The target is a Dabb family protein from the PVC group, possibly one domain of a longer chain, with this sequence: MIIHTVMFSLKHPAGSAEEKSFMLTAKALAMLPMVQGLQVLRQVSEKCEYDFALSMQFADQSAYDAYHVHPGHVTFVEKAWKSQVEKFQEADFALYQ

The starting binder is a nanobody (VHH) of 123 residues: QVQLVESGGGLAKPGGSLRLSCVATGTISDLNLRGWYRQAPGKDRELVAEITSSGNANYADSVKGRFTISRDDAKNAVYLQMSDLKSEDTAVYYCNILDLYLDDDDFDPYEYWGQGTRVTVSS

In silico complex, binder last:
């Protein structure tokens, strides 16, 4: 199991219609066949500069690799992510065993 | 153009059961997320349950073990079986469908809401 996380901030004002539209678009990633446990998250820590996060899980490395090249993910990155995200930090995890 | 029609709301006693139904008119793509939200008087609308095209369901903590979401793709329907009803479940319940149009140039979600069906749980 791989836990894929991305902390990010948007170019849109807080609470704006554009922010809400982006989060709706990001939520639609849950519909891709390899994506499990998608969460669209709001930051609650004053110690972190990123306002939001996406969290999702993949069954294995093969599912994770398939996600990166899936047309839905590629189109999401090209049409929504690149134009609307101000900054981000990706962190990917496996269970510590 | 997709329109959602809810039914099955009404009056129930604590511990009772109701089954909500929502049927969509029009064409929905193969990739869609169907859900139920509720709004109690003076409160924000909250997610109750949702279910993906692959059948994965998520529930609010307050309804886990009491409510069950299901879908029927042939009928363009989503259902909420509510059991062990509590007064806190009193709200207007809204059907929601998030429909994803996916092709080489587009990742386009479209969101549809029903008009709501009232559920009242009281002695």

The site is a largely helical surface of the target. Leu24, Thr25, Ala28, Leu29 and Met31 form a mostly nonpolar patch alongside the charged Lys27, and a second helical stretch contributes Gly72, Thr75 and Phe76. Numbering is sequential along each chain and follows no antibody scheme. All structures and binding effects described here are computational predictions, and none was measured experimentally.

In the starting model, the binder's CDR1 residues Leu31 and Leu33 rest against target Met31. Framework Tyr37 hydrogen-bonds to target Lys27, and Glu50 in CDR2 forms a salt bridge with it. The remaining contacts come from CDR3, where Leu98, Leu100, Pro109 and Glu111 meet the nonpolar patch, Leu102 and Asp104 reach the second stretch, and Phe107 spans both. Each round is built on and compared with the incumbent, the best design up to that point.

Round 1 introduces p.Asp99Leu in CDR3, which is predicted to boost binding. The aspartate has no consistent contact with the target, and the leucine only grazes target Met31, while binder Leu102 loses its contact with target Gly72. These contacts do little to explain the gain, although removing a charge next to a nonpolar patch may contribute. The variant becomes the incumbent.

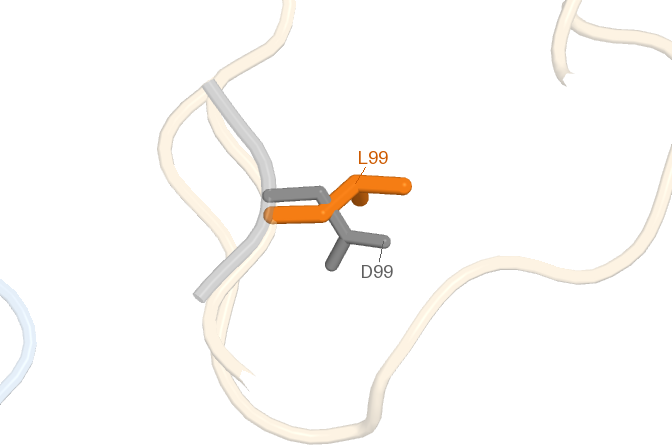
Close-up of p.Asp99Leu, with the old side chain gray and the new one orange; target residues, blue in the close-ups, are too distant to be drawn here. Dashes in these pictures mark polar contacts in a single prediction; only those that persist from model to model count as bonds in the text.

In round 2, p.Phe107Tyr in CDR3 weakens predicted binding. The phenylalanine lies against target Thr25, Ala28, Leu29, Gly72, Thr75 and Phe76. Tyrosine adds a hydrogen bond to the Thr25 backbone but gives up Ala28, Leu29 and Gly72. In this model the new polar interaction apparently fails to repay the lost packing, and Phe107 stays.

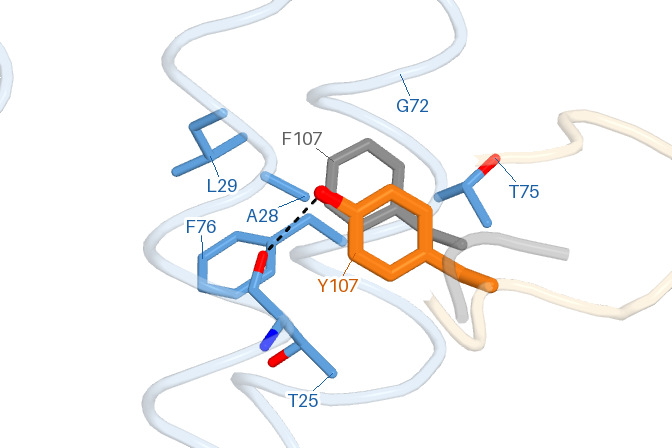
The p.Phe107Tyr substitution with target Thr25, Ala28, Leu29, Gly72, Thr75 and Phe76.

Round 3 tests p.Asp104Pro, also in CDR3, and predicted binding is essentially unchanged. Asp104 has no stable target contact in the incumbent, and proline merely brushes target Thr75 and Lys79. Elsewhere in the loop, Leu102 meets target His70, the Asp103 backbone hydrogen-bonds to target Thr75, and Asp108 hydrogen-bonds to target Thr25. These additions bring no net benefit, so the substitution is not kept.

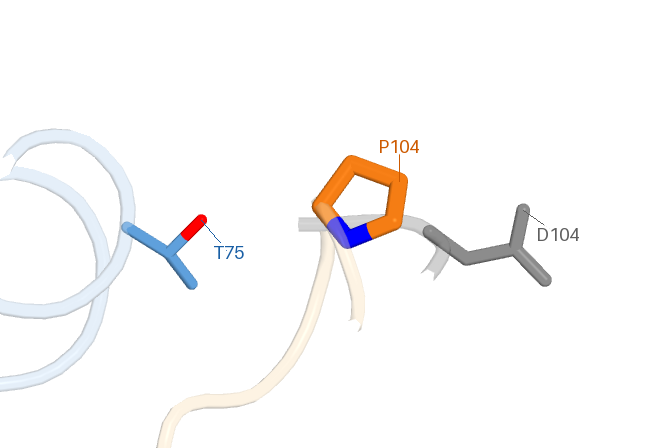
The p.Asp104Pro substitution near target Thr75, with the earlier binder superimposed on the new pose.

The CDR3 substitution in round 4, p.Leu100His, is expected to hurt binding. Leucine sits against target Met31, whereas histidine lies against target Thr25 and Ala28 and hydrogen-bonds to Thr25. Binder Leu102 gains target Ala28, Leu29 and Gly72, but Phe107 loses Ala28 and Leu29, and binder Leu31 loses Met31. The polar ring seems to rearrange the loop at the expense of existing hydrophobic contacts. Leu100 is retained.

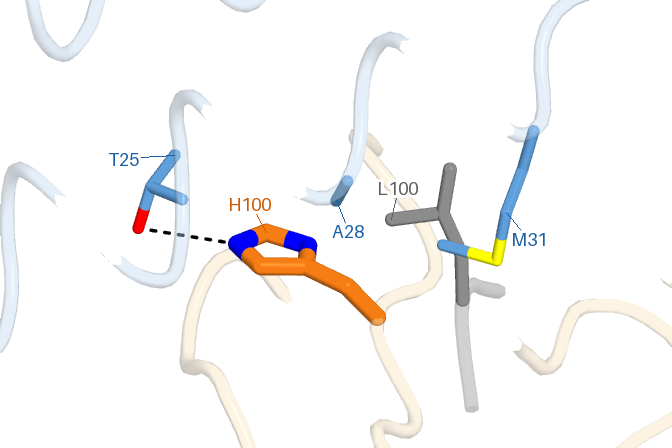
The p.Leu100His substitution with target Thr25, Ala28 and Met31.

With p.Phe107Trp in round 5, the design is less likely to bind, by the model. Tryptophan keeps every partner of the phenylalanine, extends to target Leu32 and hydrogen-bonds to the target's Thr25 backbone. The contacts alone do not account for the decline. One possibility is that the larger ring fits awkwardly between the helical stretches. The incumbent stands.

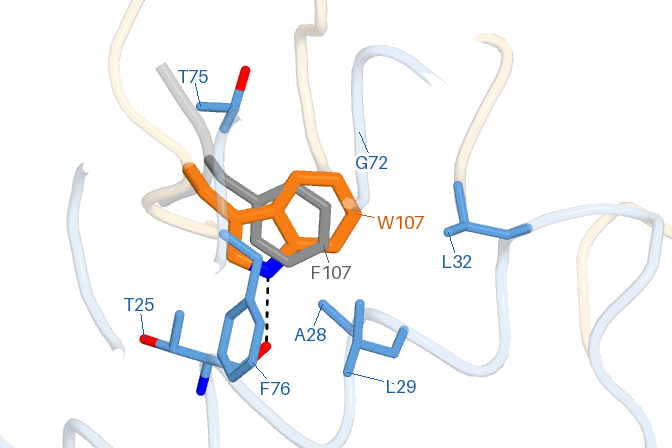
The p.Phe107Trp substitution with target Thr25, Ala28, Leu29, Leu32, Gly72, Thr75 and Phe76.

Round 6 makes p.Leu33Phe in CDR1, and predicted binding is much weaker. In the incumbent, Leu33 contacts target Lys27 and Met31. Phenylalanine retains both and adds target Ala30, so no lost contact explains the drop. A rigid aromatic ring may be too bulky for a space that suits leucine. The substitution is discarded.

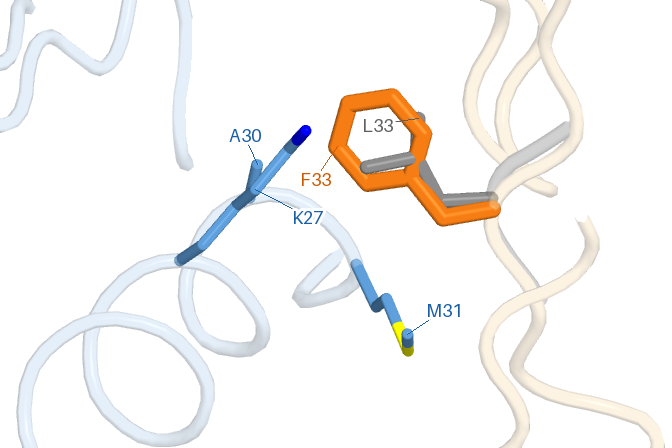
The p.Leu33Phe substitution with target Lys27, Ala30 and Met31.

In round 7, p.Pro109Val in CDR3 is expected to help binding. Valine meets the same target residues as proline, namely Leu24, Thr25 and Ala28, and binder Leu102 regains target Gly72. Valine keeps the position small and nonpolar while lifting proline's restriction on the backbone, which may let the loop settle more favorably. The new incumbent carries p.Asp99Leu+p.Pro109Val.

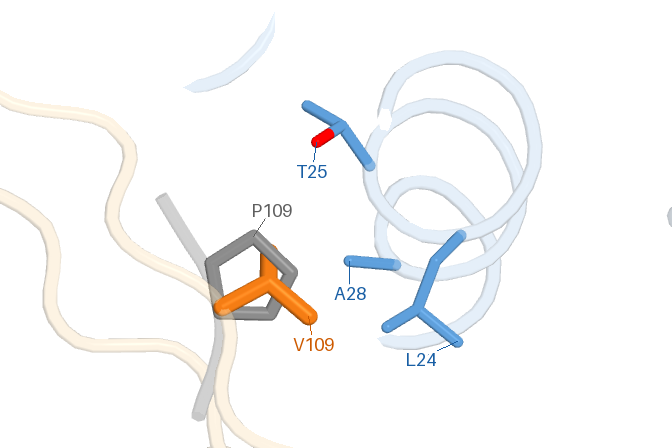
The p.Pro109Val substitution with target Leu24, Thr25 and Ala28.

Round 8 applies p.Phe107Tyr to this incumbent, with no appreciable effect on predicted binding. This time tyrosine preserves all the phenylalanine's contacts and hydrogen-bonds to the backbone of target Thr25 and Leu29, while binder Leu102 gains target Pro71. The contrast with round 2 suggests that the loop containing Val109 accommodates the hydroxyl more easily. Even so, the hydrogen bonds confer no advantage, and Phe107 remains.

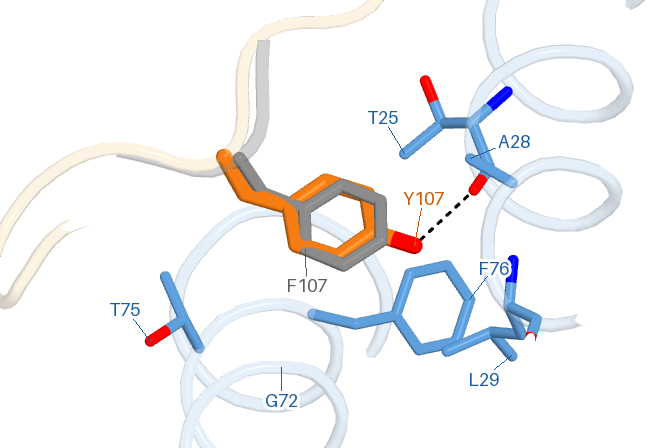
The p.Phe107Tyr substitution in the Val109 background, with target Thr25, Ala28, Leu29, Gly72, Thr75 and Phe76.

The p.Leu98Gly substitution in CDR3, round 9, is predicted to diminish binding sharply. Leu98 lies against target Leu24, Lys27, Ala28 and Met31, whereas glycine keeps only a marginal contact with Met31. Binder Leu33 and Glu50 both lose target Lys27, and Val109 loses target Thr25. New contacts from binder Ser54 and Asn56 to target Pro33 do not compensate. The spread of these changes suggests that the leucine holds the binder in position, and it is kept.

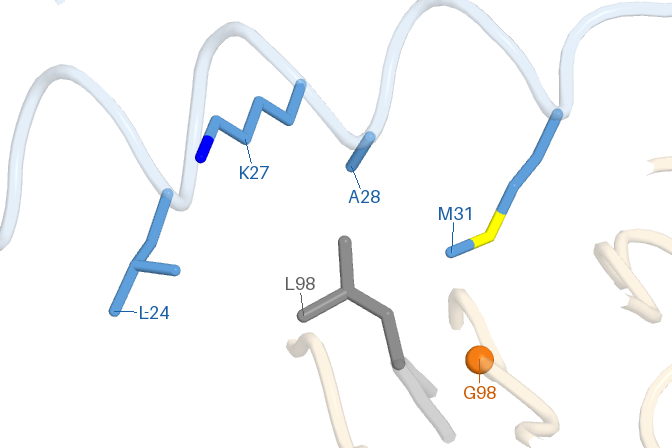
The p.Leu98Gly substitution with target Leu24, Lys27, Ala28 and Met31.

Round 10 examines p.Asp104Asn, which leaves predicted binding about the same. Aspartate and asparagine each make only glancing contact with target Thr75. Together with round 3, this suggests that the charge at this peripheral position matters little. The incumbent is unchanged.

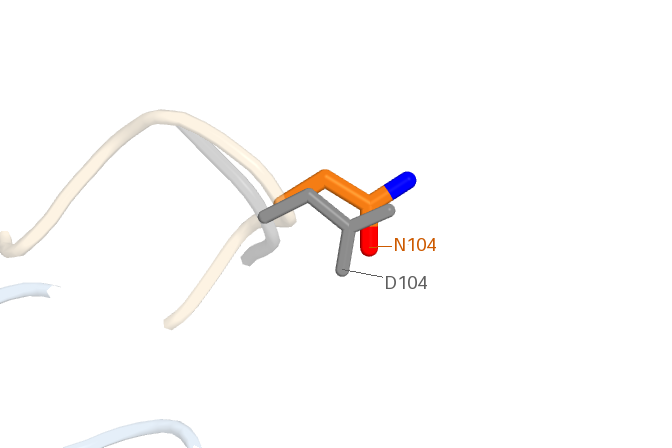
The p.Asp104Asn substitution, with no target residue near enough to be drawn.

In round 11, p.Leu33Phe is made in the Val109 background, and predicted binding is weaker. As before, the ring keeps leucine's contacts with target Lys27 and Met31 and adds Ala30. The penalty is smaller than in round 6, but its recurrence supports the inference that this position has little use for extra bulk. Leu33 stays.

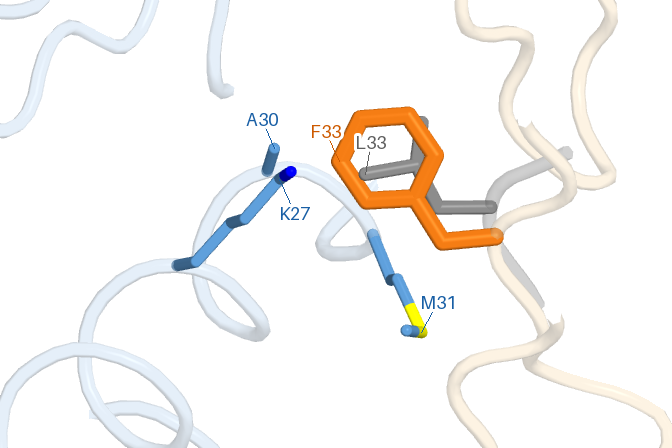
The p.Leu33Phe substitution in the Val109 background, with target Lys27, Ala30 and Met31.

For p.Leu102His in CDR3, round 12, the model finds binding about as likely as before. Leucine contacts target Gly72, and histidine contacts both Gly72 and Pro71. The binder's Asp103 backbone gains a hydrogen bond to target Thr75, while Leu98 loses target Ala28 and Met31. The gains and losses may offset each other, and the histidine is not adopted.

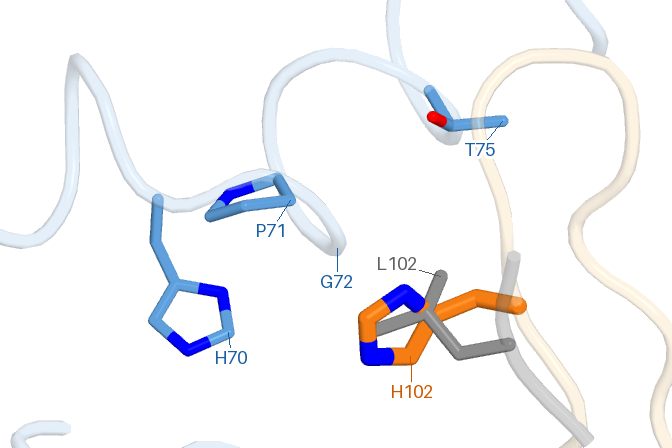
The p.Leu102His substitution with target His70, Pro71, Gly72 and Thr75.

Round 13 introduces p.Glu50Val in CDR2, which is predicted to diminish binding. Glutamate forms the salt bridge with target Lys27, whereas the short, uncharged valine makes no lasting target contact. Binder Leu33 also loses Lys27, and Val109 loses target Thr25. The charge pair probably helps to align the neighboring nonpolar contacts as well as supplying its own attraction. Glu50 is retained.

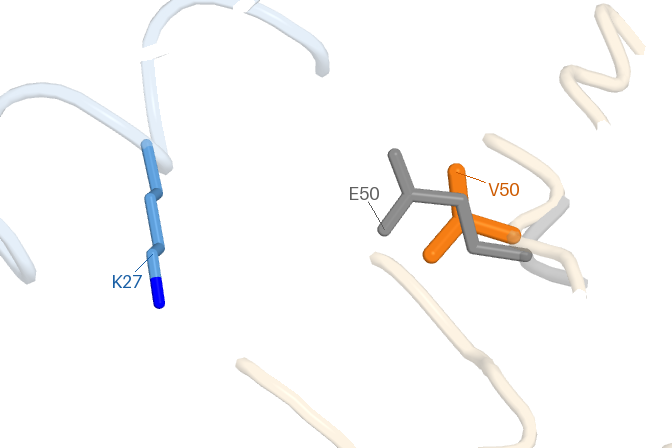
The p.Glu50Val substitution with target Lys27.

With p.Leu98Phe in round 14, predicted binding is far weaker. Phenylalanine keeps the leucine's contacts with target Leu24, Lys27 and Met31 but misses Ala28, and binder Val109 and Glu111 both lose target Leu24. Hydrophobicity alone thus appears insufficient here. Taken with the glycine result, this points to a need for leucine's size and shape, and the variant is set aside.

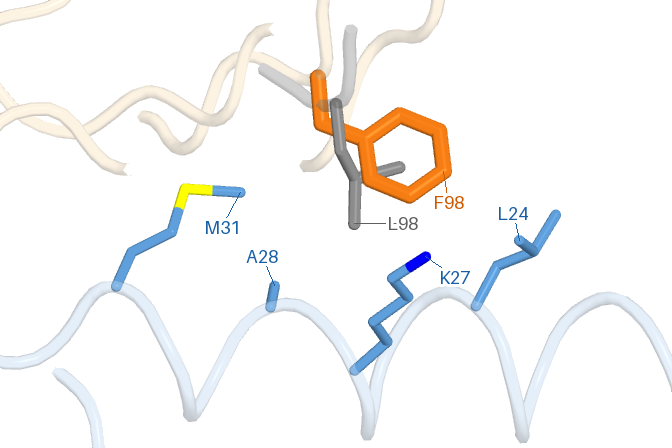
The p.Leu98Phe substitution with target Leu24, Lys27, Ala28 and Met31.

In round 15, p.Asp105Ser in CDR3 is neutral for predicted binding. Both side chains only skim target Thr75 and Lys79. Although the aspartate is near a lysine, removing its charge has no evident cost, which suggests that the two do not pair productively. The incumbent stands.

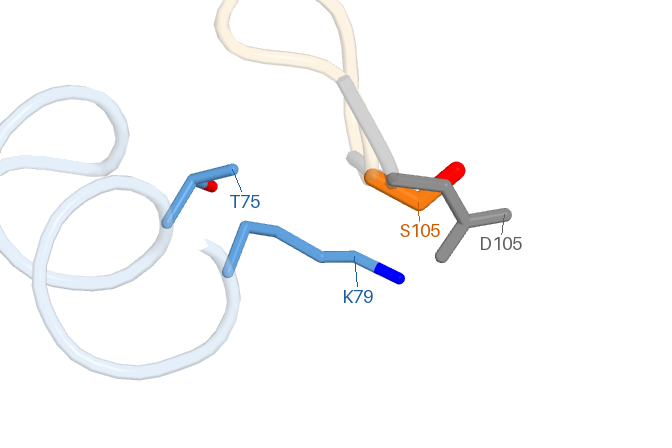
The p.Asp105Ser substitution with target Thr75 and Lys79.

Round 16 tests p.Leu98Glu, which is expected to hurt binding severely. The model cannot place this variant on the target with confidence, so no new contacts can be described. The substitution would put a carboxylate where leucine meets target Leu24, Lys27, Ala28 and Met31. Burying a charge in these mostly nonpolar surroundings is plausibly costly, even with Lys27 nearby. Leu98 stays.

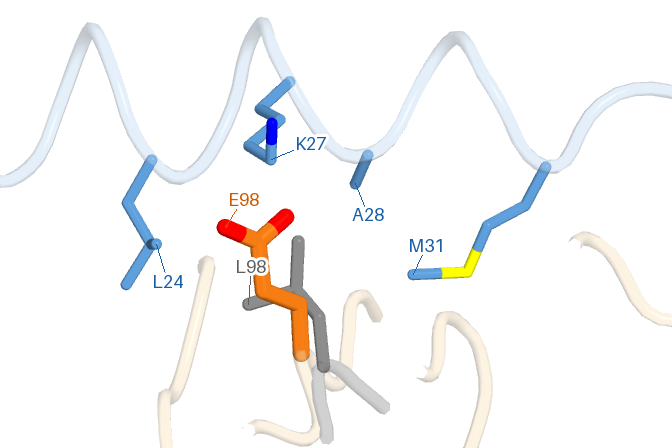
The p.Leu98Glu variant overlaid on the incumbent's pose, with target Leu24, Lys27, Ala28 and Met31.

The best design overall carries p.Asp99Leu+p.Pro109Val. Its predicted binding is stronger than that of the starting nanobody, and its interface is modelled with moderate confidence. Its sequence is: QVQLVESGGGLAKPGGSLRLSCVATGTISDLNLRGWYRQAPGKDRELVAEITSSGNANYADSVKGRFTISRDDAKNAVYLQMSDLKSEDTAVYYCNILLLYLDDDDFDVYEYWGQGTRVTVSS

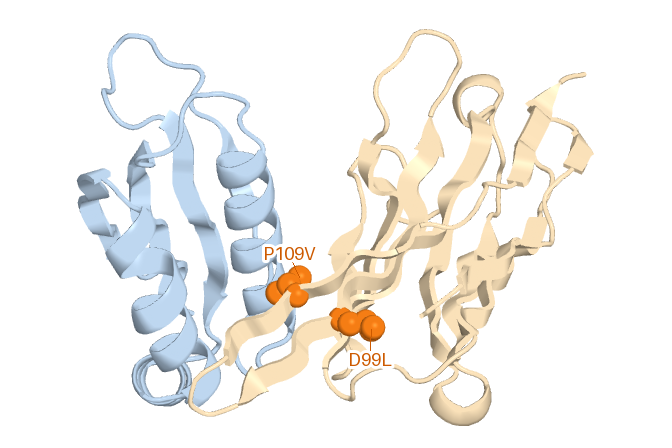
The whole final complex, with the target pale blue, the binder pale orange and the substituted side chains Leu99 and Val109 as orange spheres.

For this target, the predictions favor closely fitted nonpolar side chains supported by a salt bridge. Binder position 98, facing target Leu24, Lys27, Ala28 and Met31, is the most sensitive of those tested and favors leucine over a smaller, aromatic or charged residue. Leucine is also preferred at positions 33 and 100, both against target Met31. Phenylalanine at 107 spans the two helical stretches, with tyrosine at best equal to it, and glutamate at 50 supplies the partner for target Lys27. Leucine at 99 and valine at 109 each improve predicted binding, although neither adds a substantial direct contact. Positions 102, 104 and 105 tolerate the substitutions tried without benefit.

The predictions argue against greater bulk at 33 and 98, tryptophan at 107, polar replacements at 98 and 100, and removal of the acid at 50. Extra contacts or hydrogen bonds are not in themselves a reason to keep a substitution, since several variants gain them while predicted binding stays level or weakens.